User: A phenylalanine on a strand of the target, a HicA family toxin from Methanococcus maripaludis, lies against this 89-residue minibinder. How does the binder meet it?

Target: MGNSYKIRKVKSSMKKKGFEEENGGNHLKYYFQDENGNRTSVFTVMSHSWLELKDPYISKISKELNFDDKNQFEKYIECTFSKIDYINVLKKKGILTKE

Starting binder: NLMNKLLSEYADLKAEYQDKGEAEIDKLIAEGKDKEALKVMRKYRKEEEKAAKPIIKRMKKYRKTLEKELKQAEQGGAPAEEIEKIKNQ

In silico complex, binder last:
Amino acid sequence: MGNSYKIRKVKSSMKKKGFEEENGGNHLKYYFQDENGNRTSVFTVMSHSWLELKDPYISKISKELNFDDKNQFEKYIECTFSKIDYINVLKKKGILTKE
Amino acid sequence: NLMNKLLSEYADLKAEYQDKGEAEIDKLIAEGKDKEALKVMRKYRKEEEKAAKPIIKRMKKYRKTLEKELKQAEQGGAPAEEIEKIKNQ
Repeated sequence: MGNSYKIRKVKSSMKKKGFEEENGGNHLKYYFQDENGNRTSVFTVMSHSWLELKDPYISKISKELNFDDKNQFEKYIECTFSKIDYINVLKKKGILTKE
Repeated sequence: NLMNKLLSEYADLKAEYQDKGEAEIDKLIAEGKDKEALKVMRKYRKEEEKAAKPIIKRMKKYRKTLEKELKQAEQGGAPAEEIEKIKNQ
């Protein structure tokens, strides 16, 4: 069943784990930065007006960020899925270049 | 650079389509109609994908241009600093 997360926690977790936040007016843009600090094609957007993130929006964002499933993204929010873990997922999927 | 501008345009488009569906989706969720809310979300995602095609095409063209520039720089013996600049775009 779906959980609900305070949007401030989601935003904080994303910024701690490699996402660059850019203000786009009524929305915040989140771009994942590669290991060199360059913006990648992995991105999502969140409304400034959101107070909580819940399904179906959890599932939507999870898919946009290339998580294997919603649960993996929820672990990322809760900081039990690390930035290194996420980079490895992206490398396995061919979205980031393997070193 | 152009890739960053294109990504920002794509993000603006994504936000536009997310906004278009939000009221309908949120109402359906409040009524307990989760499957119907997912259906509406998928509808707008499909429309977003159609609208994003020109942006995605421009991103692909720019990437190909950078790949050609990198290949030419490497074959021409360009300084490592110049090659790294191209790779970081």

Reply: Binder helix 1 surrounds that residue, target F43, with L7, Y10, A11 and K14. Farther along, helices 1 and 2 cover target P56 and Y57. All structures and outcomes here are computed predictions, not measurements.

User: Binder M41, in helix 2, rests against target P56, Y57 and K60. Does the M41R variant hold on as well?

Reply: No, it is predicted to hold less well. Arginine keeps P56 and K60 but loses Y57, and neighbouring contacts slip. Its positive charge may be unwelcome beside K60.

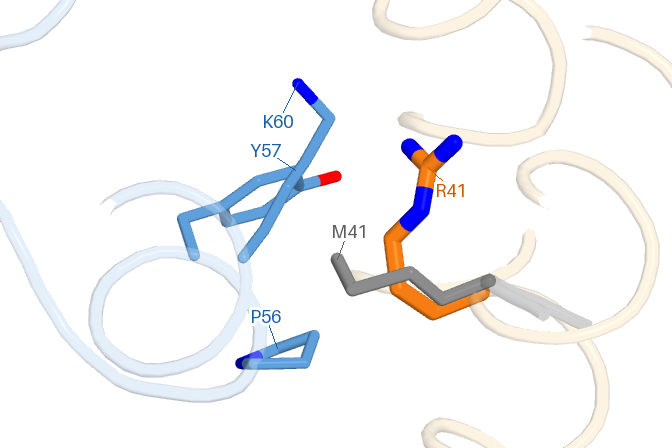
M41R near target P56, Y57 and K60, with the old side chain gray, the new one orange and target residues blue. Each close-up shows one of several predicted models, with close polar atoms joined by dashes; the text follows the consensus of the predictions, so the two can differ.

User: In helix 1, I25 touches target P56 and Y57. Would I25V tighten or loosen the grip?

Reply: Neither, likely. Valine only grazes both, suggesting that the extra reach matters little. The starting design remains the current lead.

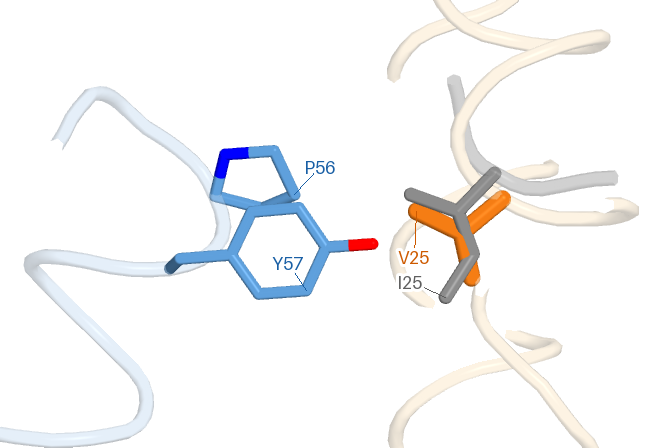
I25V beside target P56 and Y57.

User: A11 sits against target K29 and F43. After A11V, how well does it bind?

Reply: Less well, by prediction. Valine adds target Y31, while binder S8 loses a hydrogen bond to K29. The space may be too tight for branching.

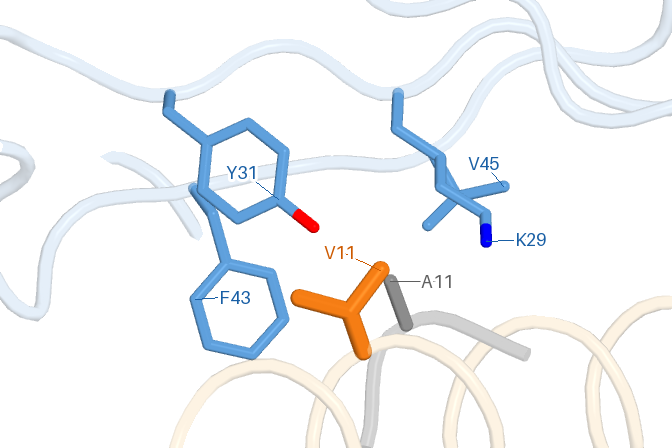
A11V among target K29, Y31, F43 and V45.

User: A15, in helix 1, touches target H27. Does A15D make a stronger partner?

Reply: No, a weaker one is expected. Aspartate hydrogen-bonds to H27 and pairs with target K29, but binder D19 and S8 lose hydrogen bonds to those residues. It may simply compete with its neighbours.

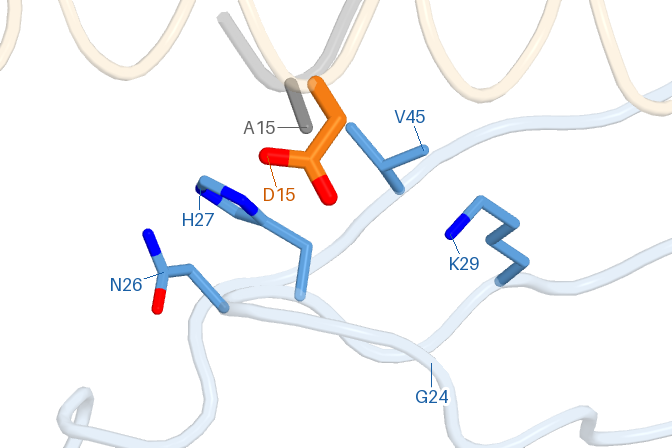
A15D near target N26, H27 and K29.

User: L7 touches target R39, S41 and F43; Y10 touches F43; K14 meets F43, V45 and E64; D19 bonds to H27. Does the hold survive L7S, Y10M, K14Y and D19I?

Reply: It is predicted to be far weaker. Methionine and tyrosine still touch F43, but serine does not, and the E64 salt bridge and H27 hydrogen bond vanish. Those losses could matter, though no mutation can be blamed alone.

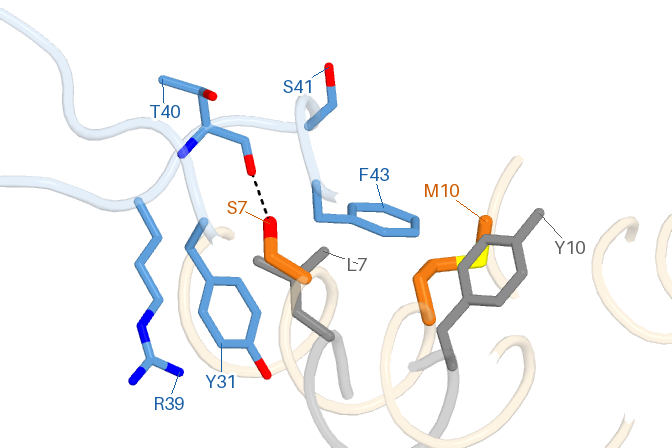
L7S and Y10M near target Y31, R39 and F43.

User: Back at M41, against target P56, Y57 and K60, would M41I tighten or loosen the grip?

Reply: Tighten it, the prediction says, making this the current lead. Isoleucine keeps P56 and K60, while binder I29 gains target K54 and Y57. A compact hydrophobic residue may let both helices settle over this patch.

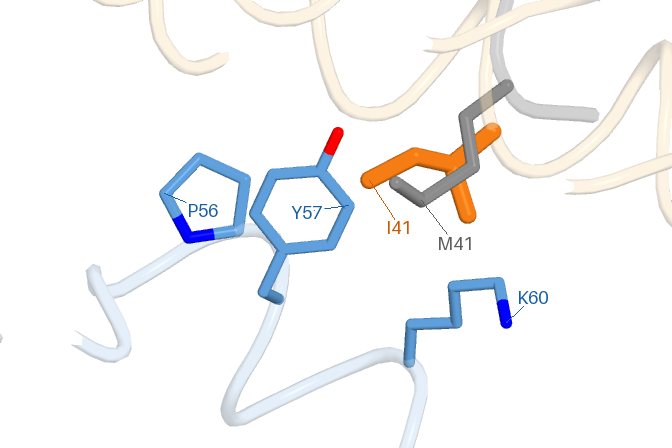
M41I beside target P56, Y57 and K60.

User: L7 lies by target F43, E22 skims target W50, and helix 2's D34 and L38 touch target P56. After L7Y, E22M, D34Y and L38W, how well does it bind?

Reply: About as well as the current lead, in the model, so none is kept. Binder Y7 bonds to the backbone of target S41, M22 meets W50, Y34 shifts to target M1, and W38 adds target S59, K60 and K63. Extra contact brings no evident net gain.

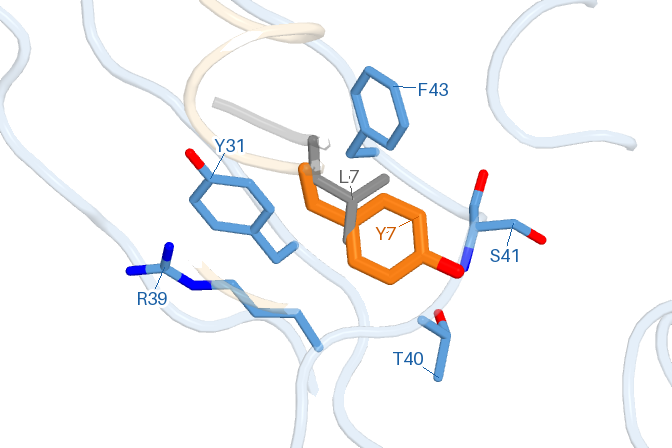
L7Y among target Y31, R39, S41 and F43.

User: Besides E22 skimming target W50, helix 3's N88 hydrogen-bonds to target N38. Do E22H and N88E make a stronger partner?

Reply: No, a far weaker one is predicted. Both new residues hardly reach the target, and binder D26 loses its hydrogen bond to target Y57. That may contribute, but the mutations' effects cannot be separated.

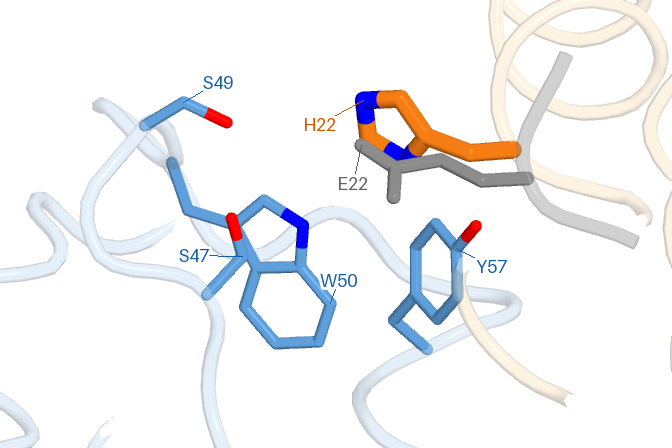
E22H near target S47, W50 and Y57.

User: With L7 on target R39, S41 and F43, does the L7V variant hold on as well?

Reply: Yes, about as well by prediction, and the current lead stays. Valine touches target Y31 and F43. Binder S8 and N88 lose their hydrogen bonds, so neither bond looks essential.

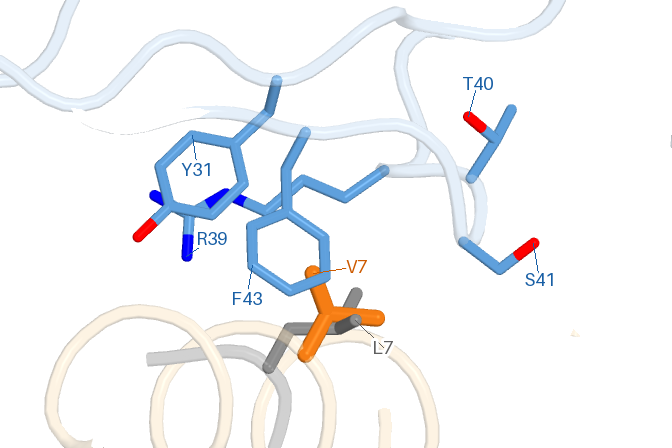
L7V near target Y31, R39 and F43.

User: S8 bonds to target K29, K14 pairs with target E64, Q18 meets target W50 and K60, and helix 2's R42 has no stable contact. Would S8G, K14R, Q18L and R42E tighten or loosen the grip?

Reply: Tighten it, as modelled, and all four join the current lead. R14 keeps the salt bridge and adds a hydrogen bond to target F43's backbone, while L18 lies against target V45, M46 and W50. G8 and E42 make only glancing contact. The new bond and hydrophobic packing are plausible causes, though neither is isolated.

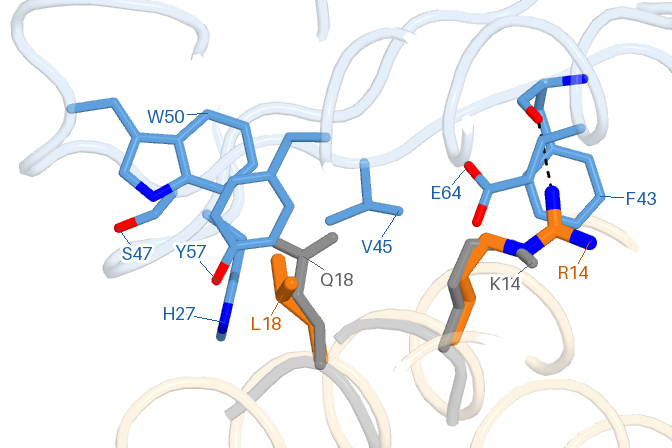
Q18L and K14R near target F43, V45, W50 and E64.

User: K87, in helix 3, brushes target N38. After K87R, how well does it bind?

Reply: Predicted binding is about the same. Arginine also just brushes N38 and is not kept.

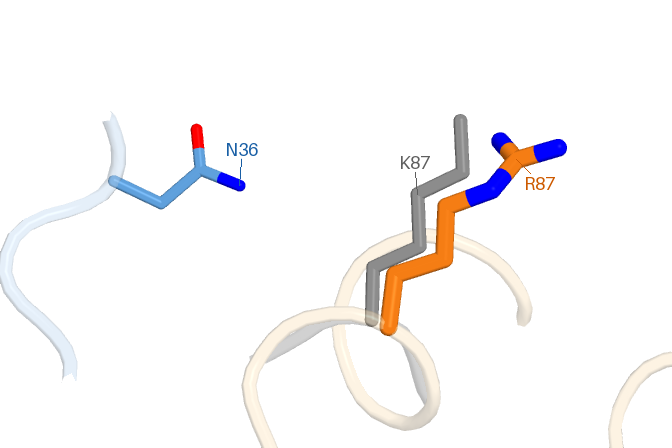
K87R near target N36.

User: K27, in helix 1, has no lasting target contact. Does K27R make a stronger partner?

Reply: No, an equivalent one is expected. Arginine keeps the charge and finds no contact either, so the current lead stands.

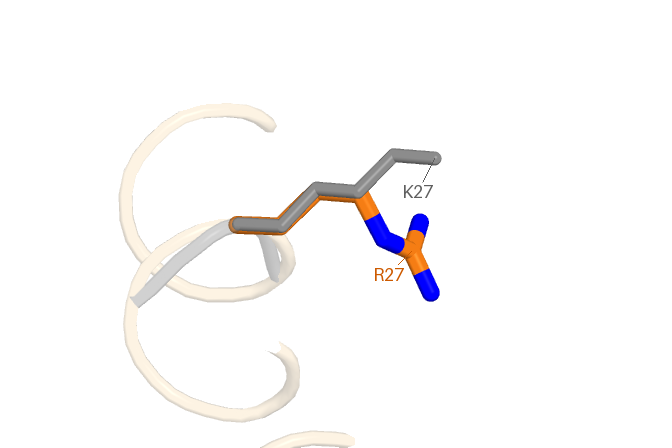
K27R, with no target residue close enough to draw.

User: A11 nestles among target K29, Y31 and F43, and R14 bonds to target F43 and E64. With A11Q and R14K, does it hold on as well?

Reply: No, far less well in the prediction. Glutamine hydrogen-bonds to target R39 and the backbones of Y30 and T44. Lysine keeps the salt bridge but loses target V45 and the F43 backbone bond. Crowding at position 11 would fit A11V too, although either mutation could be responsible.

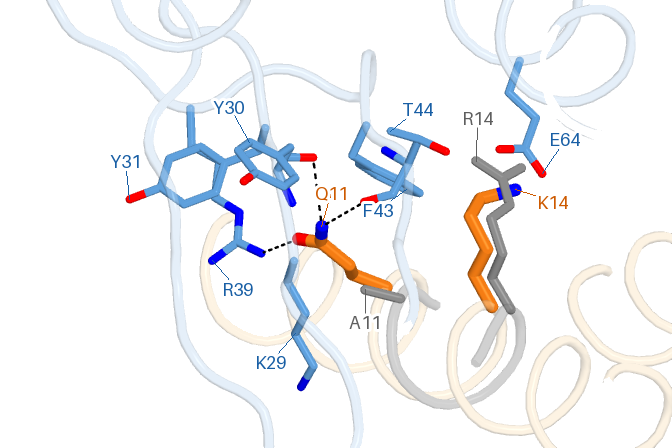
A11Q and R14K among target K29, R39, F43 and E64.

User: L2 in helix 1 and E69 in helix 2 lack stable target contacts. Would L2M and E69M tighten or loosen the grip?

Reply: The computed grip tightens, so both enter the current lead. Neither methionine engages the target. Binder N88 regains its hydrogen bond to target N38, but the contacts do not really explain the gain.

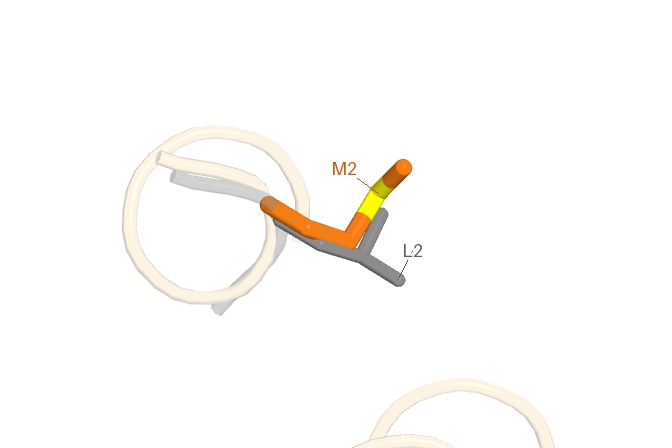
L2M, with no target residue close enough to draw.

User: R14, D19 and D26 bond to target E64, H27 and Y57 respectively, and I29 covers target K54, P56 and Y57. After R14F, D19Q, D26I and I29E, how well does it bind?

Reply: Far less well, by prediction. Phenylalanine keeps the packing but loses arginine's salt bridge and backbone bond, while the other three make little or no contact. Removing several anchors along helix 1 probably adds up.

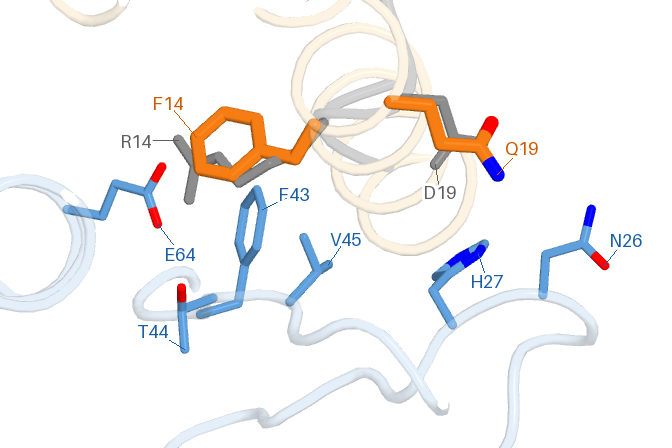
R14F and D19Q near target N26, H27, F43 and E64.

User: L7 now touches target R39, T40 and S41, and L18 touches target V45, M46 and W50. Do L7I and L18A make a stronger partner?

Reply: No, a roughly equivalent one is predicted, and neither is kept. Isoleucine gains target Y31 and F43, while alanine gives up most of leucine's packing. The changes may offset each other, or L18 may matter less than its contacts suggest.

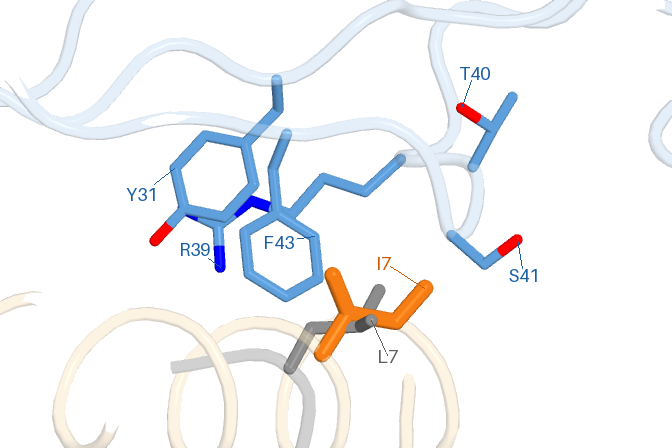
L7I among target Y31, R39, T40 and F43.

User: Which design comes out best overall?

Reply: The one carrying L2M, S8G, K14R, Q18L, M41I, R42E and E69M. It is predicted to bind far better than the start, with a confidently modelled interface.

Final binder: NMMNKLLGEYADLRAEYLDKGEAEIDKLIAEGKDKEALKVIEKYRKEEEKAAKPIIKRMKKYRKTLEKMLKQAEQGGAPAEEIEKIKNQ

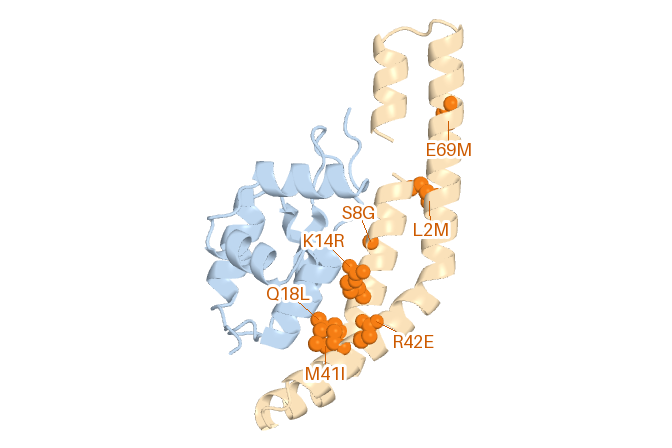
The final complex, with the target pale blue, the binder pale orange and side chains that differ from the start as orange spheres.

User: What does this target want from a binder?

Reply: Around target F43, the predictions favor small alanines at binder positions 11 and 15, and a positive residue at 14, probably best arginine, to reach target E64 and the F43 backbone. Position 7 accepts various hydrophobic side chains, and leucine suits 18 without seeming essential. Over target P56 and Y57, they favor hydrophobic cover from I29 and especially isoleucine at 41. D19 and D26 look worth keeping for their hydrogen bonds to target H27 and Y57, though the evidence for those and for I29 comes from combined mutations.

The predictions argue against arginine at 41, larger residues at 11 and aspartate at 15, and less certainly against aromatics at 14 or E22H with N88E. They favor preserving the existing fit and polar anchors over simply adding contacts.